Reshaping a nanobody against a CopC family protein

The surface this nanobody covers is a patch of beta strands and adjoining loops on a copper resistance CopC family protein from Rhodobacterales. The strands present threonine, serine and leucine beside several positively charged arginines. One loop offers a leucine among prolines, and another carries two acidic side chains.

Target sequence: MLKPLRRRTALLALAFCLAVPAFAHSKKEASSPADGATLSAAPEVITLTFDKPTTVTSIRLTGSDGTDHEVERRSPLTPATTFEATPAAIPAGSYIIEWRGLAEDGHPLQGTVSFSIQ

Starting nanobody: EVQLVESGGGLVQPGGSLRLSCAASGGDFYLMIWGWFRQAPGKEREFVAAIKLSGNNPAYADSVKGRFTISADNSKNTAYLQMNSLKPEDTAVYYCAKAPLAGGIDWGQGTLVTVSS

Co-folded model of the target and the binder:
């Protein structure tokens, strides 16, 4: 007689855990430039908006040619629902913003925003 | 990966002071932001203070503003939290963080601060 396996109970518990933690965490709600946006001019401000207070700890702006462009933080380090930064004047092309942050409870977040300038 | 070791906690009376230290190994100090968090018994971990790796632009939770001072010493890859005018409500395990580039934060054991008469 094979031993009873508790894997079935563990699998059910894992499913419940995955659903609950994902709902409780902070996330990016929006950005400017919007993800996937096509712009007619270089943005003067990058804005990230979160559902709960977050500290953005890093932000990078990279062109499709691999060039890193300067981004100057405007926002203080105090956790907030809105983060602002000033990018360098950038030419027409395709770009990716890579960002990282910490929620108030220390939970890490990260994401990307893609946009282009015609 | 960065390893973080907190120290300097202890038992103090209300109104007392403590200085916490956070020594990091690995990673480049100028590429990250230092943070301090705390977790009181039965509560969620909460933000206390943060500072740029350059040692500039500190930020504080409202509950500690004016009493706590965060600083960093780039030559030692170390952050500090000077805690003055301590209150019983400041009793918690204090954790430092150096914001990771990927993955999660590997929280250390922290350092316990107890403020009690």
């Amino acid at each position: 007689m094979l031993k009873p396996l508790r894997r079935r109970t563990a699998l059910l518990a894992l499913a419940f855990c995955l659903a609950v933690p994902a709902f409780a965490h902070s996330k990016k709600e929006a950005s400017s430039p919007a993800d996937g946006a096509t712009l007619s001019a270089a943005p003067e401000v990058i804005t990230l908006t979160f559902d709960k207070p977050t500290t953005v700890t890093s932000i990078r702006l990279t062109g499709s040619d691999g060039t890193d462009h300067e981004v100057e933080r405007r926002s203080p380090l105090t956790p907030a629902t809105t983060f602002e930064a000033t990018p360098a004047a950038i030419p027409a092309g395709s770009y990716i913003i890579e960002w990282r942050g910490l929620a108030e409870d220390g939970h890490p977040l990260q994401g990307t925003v893609s946009f282009s300038i015609q | 990966e960065v390893q973080l070791v907190e120290s300097g906690g202890g038992l103090v009376q209300p109104g007392g002071s403590l200085r916490l230290s956070c020594a990091a190994s690995g990673g480049d100090f100028y590429l990250m932001i230092w943070g301090w968090f705390r977790q009181a018994p039965g509560k969620e971990r909460e933000f206390v203070a943060a500072i740029k790796l350059s040692g500039n632009n500190p930020a504080y939770a409202d509950s500690v503003k004016g009493r706590f001072t965060i600083s960093a010493d780039n030559s030692k890859n170390t952050a500090y939290l000077q805690m003055n005018s301590l209150k019983p409500e400041d009793t918690a395990v204090y954790y430092c963080a150096k914001a990771p580039l990927a993955g999660g934060i590997d929280w250390g054991q922290g350092t316990l601060v107890t403020v009690s008469s």

Structures and outcomes alike are computed rather than measured, with each effect judged by how the predicted interfaces compare. Numbering is sequential along each chain, not by an antibody scheme.

At the start, binder I33, A50 and A59 gather around target L77, while binder I33 and A99 rest on target T57. The binder's framework residues F37, F47 and W107, with I105 of CDR3, cover the target stretch from L102 to G106. Each candidate makes one or two swaps in the template, the best design so far, and is compared with it. Swaps always refer to the binder.

1. I33Y, in CDR1, is predicted to weaken binding. The isoleucine lies against target T57 and L77, and a larger aromatic ring may fit poorly there. This is only an inference, since the candidate cannot be placed reliably on the target.

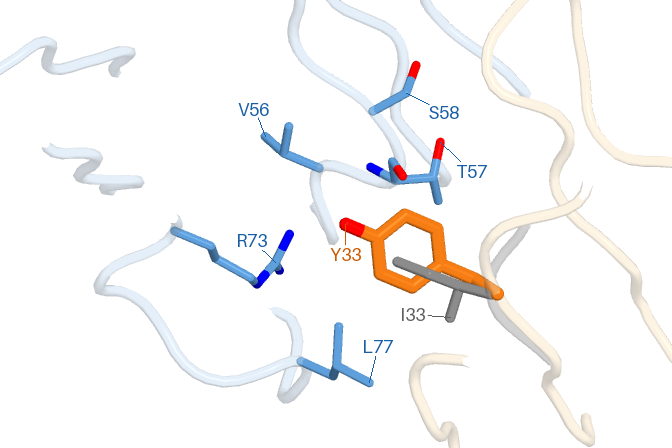
I33Y laid onto the template's pose, with the old side chain gray, the new one orange and target residues, including T57 and L77, blue. Only one of the repeated predictions is pictured each time, with dashes for its possible hydrogen bonds; the text goes by what most predictions agree on, which may be fewer bonds.

2. I33H with A99E scores below the template. Both original side chains are nonpolar and touch target T57, so a polar ring and a charge could be costly to bury. The pose is uncertain, and neither swap can be blamed alone.

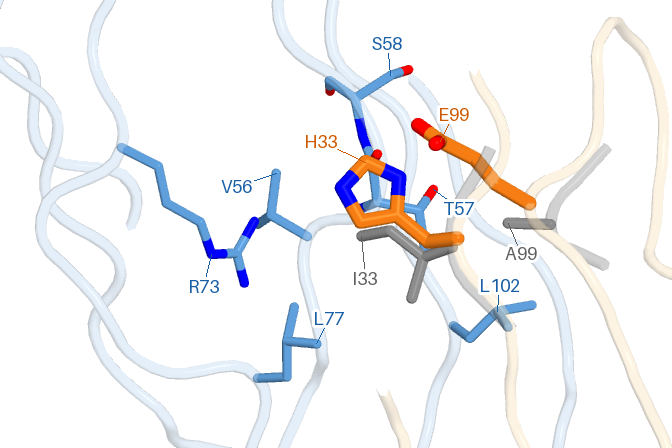
I33H and A99E laid onto the template's pose, near target T57, L77 and L102.

3. A99Y, in CDR3, is predicted to diminish binding. Alanine meets target T57 with just a methyl group, and there may be little room for more. No dependable pose shows where the tyrosine goes.

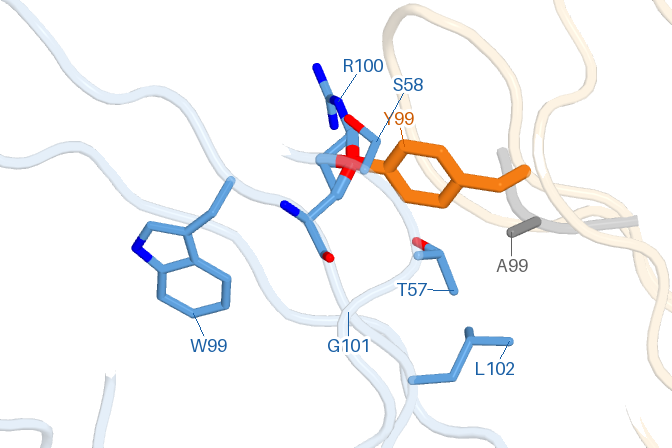
A99Y with target T57, S58, R100 and L102.

4. I51V with A59L, both in CDR2, scores far below the template. Binder I51 only grazes target L77, whereas A59 sits against target L77 and T78. Crowding by the leucine is plausible, but the paired swaps and an unreliable pose leave the cause open.

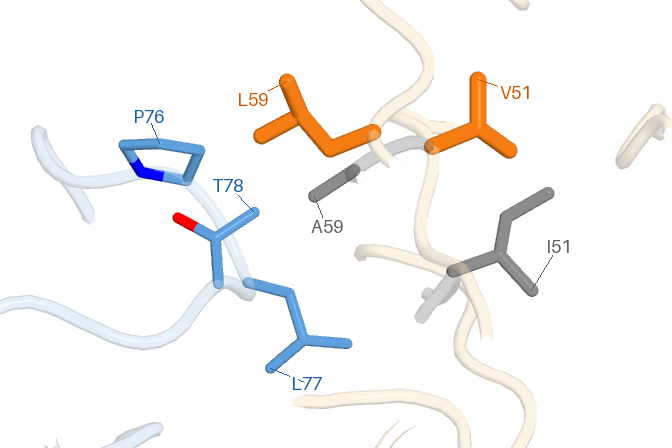
A59L and I51V beside target P76, L77 and T78.

5. N57G, in CDR2, is predicted to weaken binding. The asparagine makes only marginal contact with target L77 and the candidate has no trustworthy pose, so contacts explain little. Glycine may make the loop too flexible.

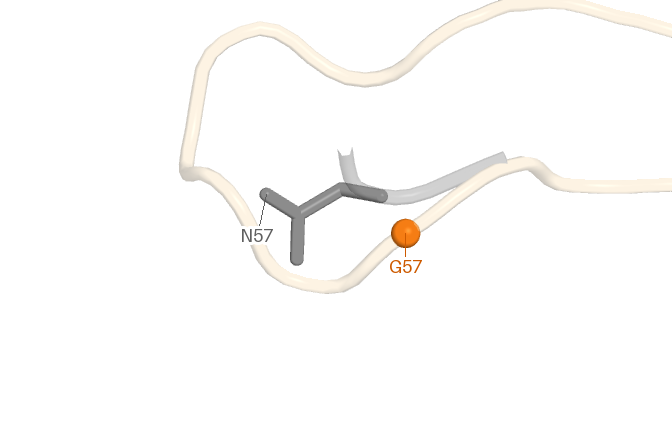
N57G laid onto the template's pose, with no target residue near enough to draw.

6. G104R, in CDR3, scores below the template. The glycine just brushes target P108. Arginine adds bulk and positive charge to a loop near target arginines, and either could hurt, though its placement is uncertain. The starting design is still the template.

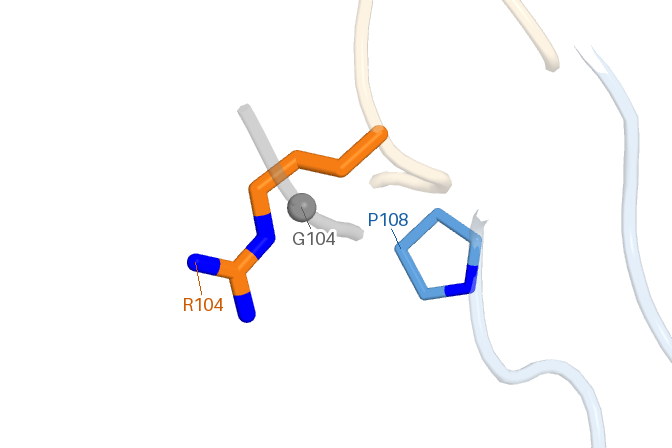
G104R laid onto the template's pose, near target P108.

7. L101I with I105V, both in CDR3, leaves predicted binding about unchanged. Binder L101's backbone hydrogen bond to target R100 gives way to a light touch, and V105 skims target P108 instead of resting on L102. The pose shifts, and binder F47 loses its packing on target E104, while binder E44 escapes the like charge of target D105. Losses and relief may cancel, and the template stays.

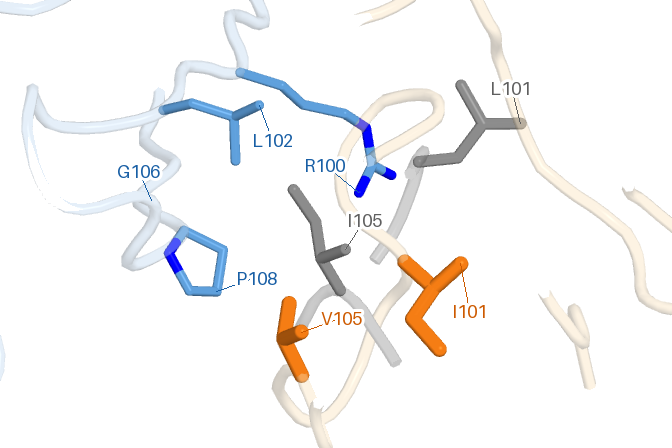
I105V and L101I with target R100, L102, G106 and P108.

8. P100D, in CDR3, is predicted to boost binding. The proline hardly reaches target R100, and the aspartate has no stable target contact. Elsewhere, however, binder framework R45 gains a hydrogen bond to the backbone of target D105. Removing proline may let the loop settle differently, and a negative charge may suit the arginines in this region. This candidate becomes the template.

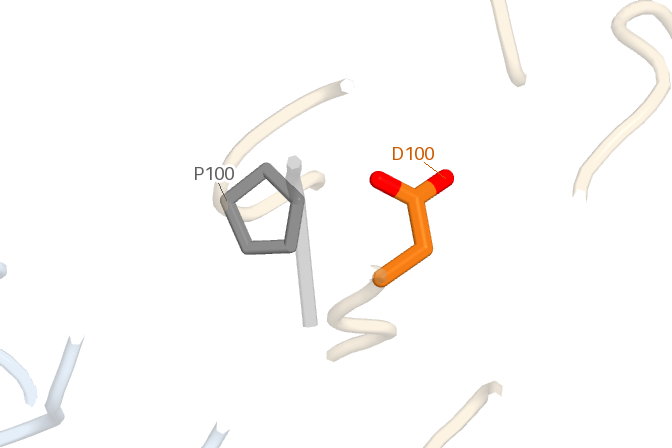
P100D with the old binder laid onto the new pose and no target residue close enough to draw.

9. D28T in CDR1 with I105D in CDR3 scores below the template. Binder position 28 has no lasting contact before or after, while position 105 gives up its packing on target L102. In the shifted pose, binder Y30 meets target R60 and binder D100 forms a salt bridge with target R100, but binder R45 loses its hydrogen bond. The new contacts apparently fail to repay the losses, so a salt bridge alone is no proof of progress.

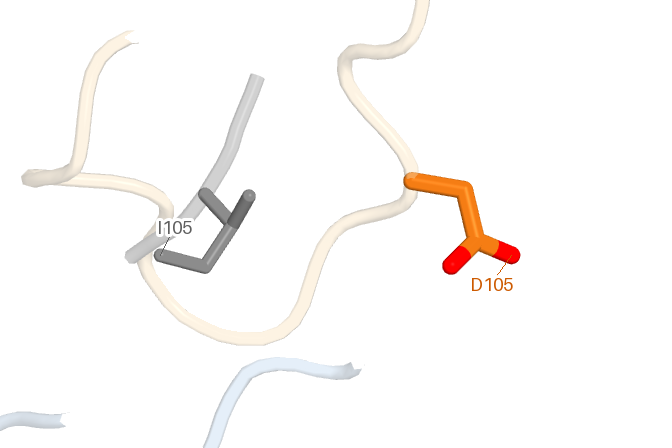
I105D with the old binder laid onto the new pose and no target residue within drawing range.

10. A102D, in CDR3, is predicted to strengthen binding. Where alanine only grazes target R100, the aspartate residue makes a backbone hydrogen bond to it. Its charge may also complement target R60 and R100, although no salt bridge appears. The gain comes despite binder K52 now lying near the like charge of target R73. The swap joins P100D in the template.

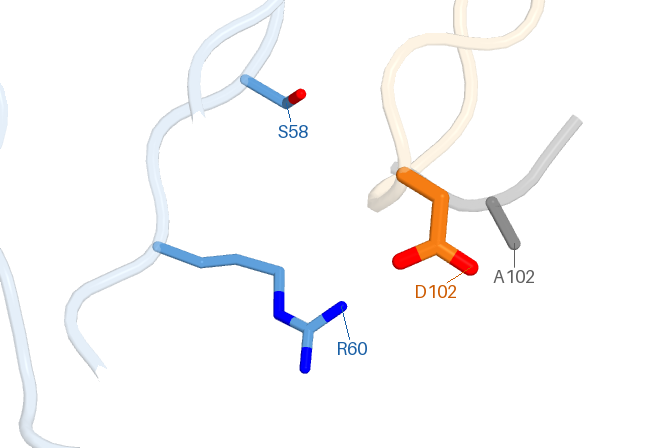
A102D beside target S58 and R60.

11. D102S with G103A is predicted to diminish binding sharply. Binder S102 loses the hydrogen bond to target R100 and only brushes V71. Binder position 103, formerly in light contact with target T57, S58 and R100, now lies against I59 and forms backbone hydrogen bonds with V71 and R73. The pose shifts and other contacts appear, but binder I33 leaves target T57, and binder F37 leaves target D105 and G106. Those original contacts may matter more than their replacements.

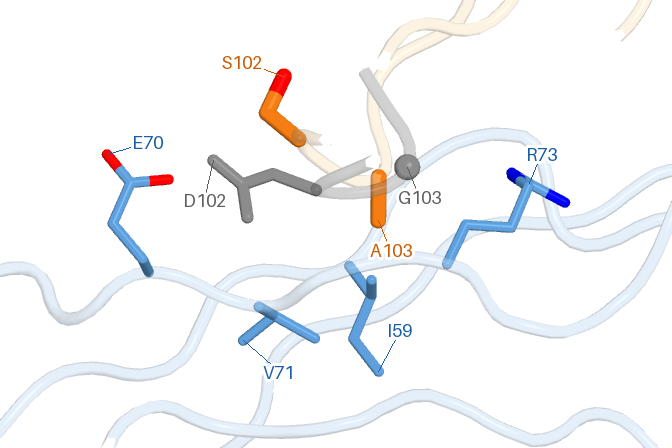
G103A and D102S with the old binder laid onto the new pose, near target I59, V71 and R73.

12. I33Y, now tried on the template carrying P100D and A102D, scores far below it. The tyrosine keeps contact with target L77 but loses T57, whereas isoleucine spans both. Tyrosine has now fared poorly in two backgrounds, suggesting that a compact, branched side chain fits this spot better.

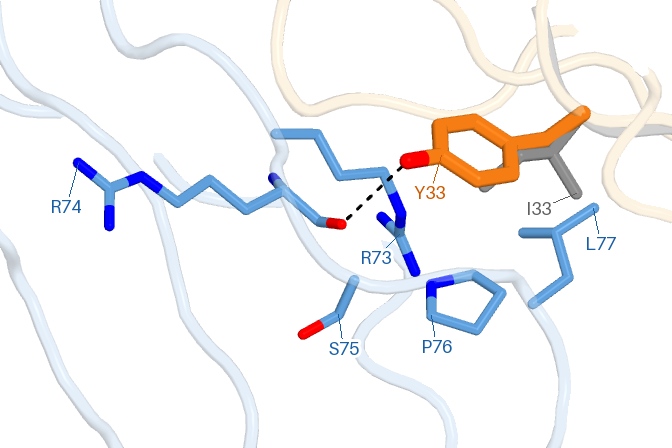
I33Y with the old binder laid onto the new pose, beside target R73 through L77.

13. K52L in CDR2 with G103M in CDR3 is predicted to weaken binding. Leucine preserves the lysine's packing on target L77 and removes the like charge near target R73, which looks helpful. Yet methionine keeps none of the glycine's light contacts with target T57, S58 and R100, and the pose moves. The loop may need glycine's small size or flexibility, although position 103 is not tested alone.

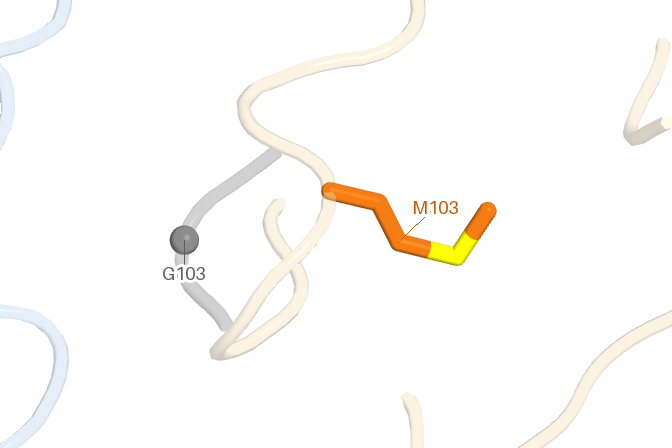
G103M with the old binder laid onto the new pose and no target residue near enough to show.

14. A99D with I105L scores below the template. The aspartate keeps alanine's contact with target T57, adds hydrogen bonds to T57 and S58, and lies against R100. The leucine, however, only skims target L102 and nearby residues, where isoleucine packs properly. As the pose shifts, binder D102 loses its hydrogen bond to target R100. These losses seem to outweigh both the new bonds and the separation of binder K52 from target R73.

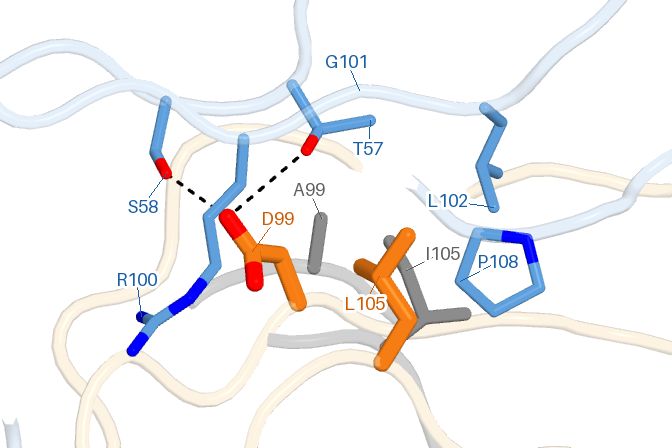
A99D and I105L with the old binder laid onto the new pose, near target T57, S58, R100 and L102.

15. D102Y is predicted to diminish binding. The backbone hydrogen bond to target R100 survives, the ring rests on target R60, and binder K52 no longer sits near target R73. These contacts do not explain the decline. Because this is a single swap, it suggests that the aspartate's negative charge is worth more here than added packing.

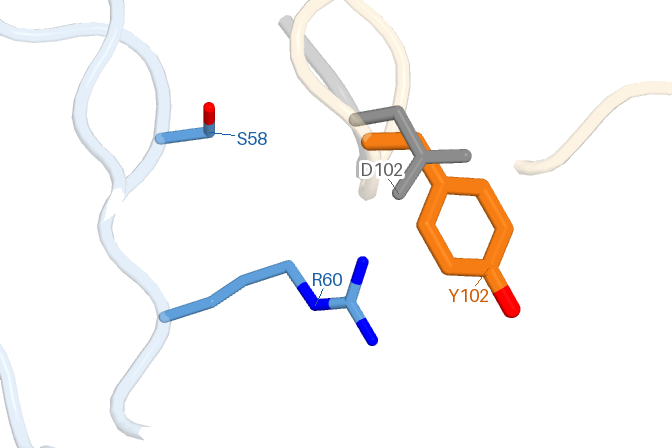
D102Y beside target S58 and R60.

16. L101D with I105V scores above the template. The contacts hardly change: binder position 101 still grazes target S58, and valine rests on target L102 as isoleucine does. Trading a little-used leucine for another acid near the target's arginines may help. I105V also appears in the neutral candidate 7, but with a different partner and template, so credit cannot be divided. Both swaps are carried forward.

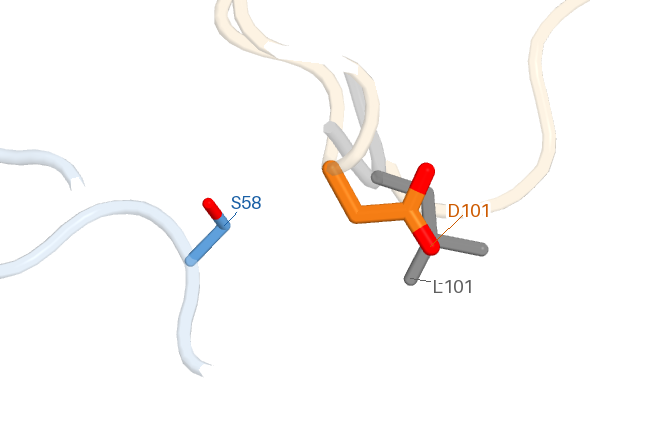
L101D beside target S58.

17. M32A in CDR1 with D101E in CDR3 is predicted to boost binding. Neither methionine nor alanine holds a steady target contact, and glutamate keeps the aspartate's charge and faint touch on target S58. The pose shifts, bringing binder N56 against target L77. The benefit may therefore be indirect, and it cannot be assigned to either swap. Both are kept.

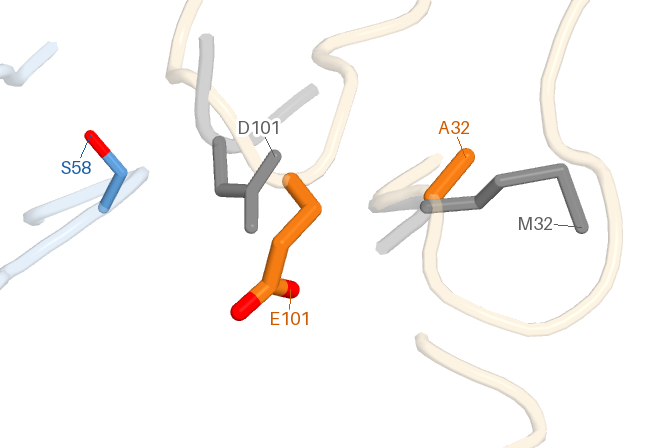
D101E and M32A with target S58.

Candidate 17 is the best design overall. It carries M32A, P100D, L101E, A102D and I105V, scores far above the starting nanobody, and has a confidently predicted interface.

Final nanobody: EVQLVESGGGLVQPGGSLRLSCAASGGDFYLAIWGWFRQAPGKEREFVAAIKLSGNNPAYADSVKGRFTISADNSKNTAYLQMNSLKPEDTAVYYCAKADEDGGVDWGQGTLVTVSS

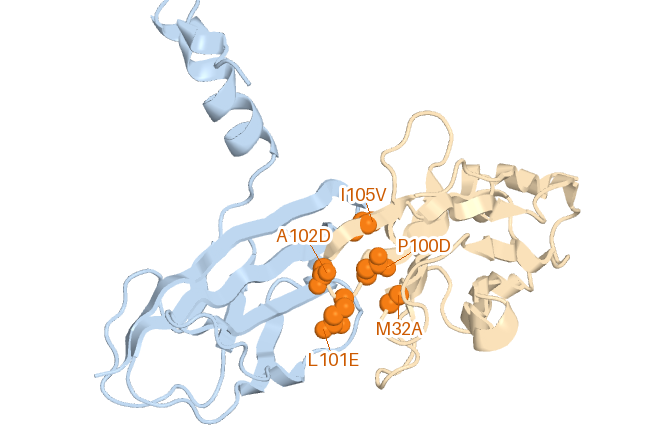
The whole final complex, with the target pale blue, the binder pale orange and side chains that differ from the start as orange spheres.

For this target, the predictions favor compact nonpolar side chains around target T57 and L77. Binder I33 spans both, A99 rests on T57, and A50 and A59 meet L77, joined by the polar N56. Framework aromatics, which no candidate alters, carry much of the rest: binder F37 covers target L102, D105 and G106, binder F47 covers P79 and E104, and binder W107 covers G106. Binder F47 and R45 also hydrogen bond to the backbone of target E104 and D105, respectively.

In CDR3, the predictions favor valine or isoleucine at binder position 105, against target L102, and acidic residues at binder positions 100 to 102. These acids are not among the final pose's firm contacts, so their value probably lies in overall charge or loop shape.

The predictions disfavor tyrosine at binder positions 33, 99 and 102, glycine at 57 and arginine at 104. With less certainty, because the swaps come in pairs, they also discourage enlarging binder A59 or G103, placing an acid at 99, or using aspartate or leucine at 105. Extra hydrogen bonds and salt bridges tend not to pay when existing nonpolar packing is lost along the way.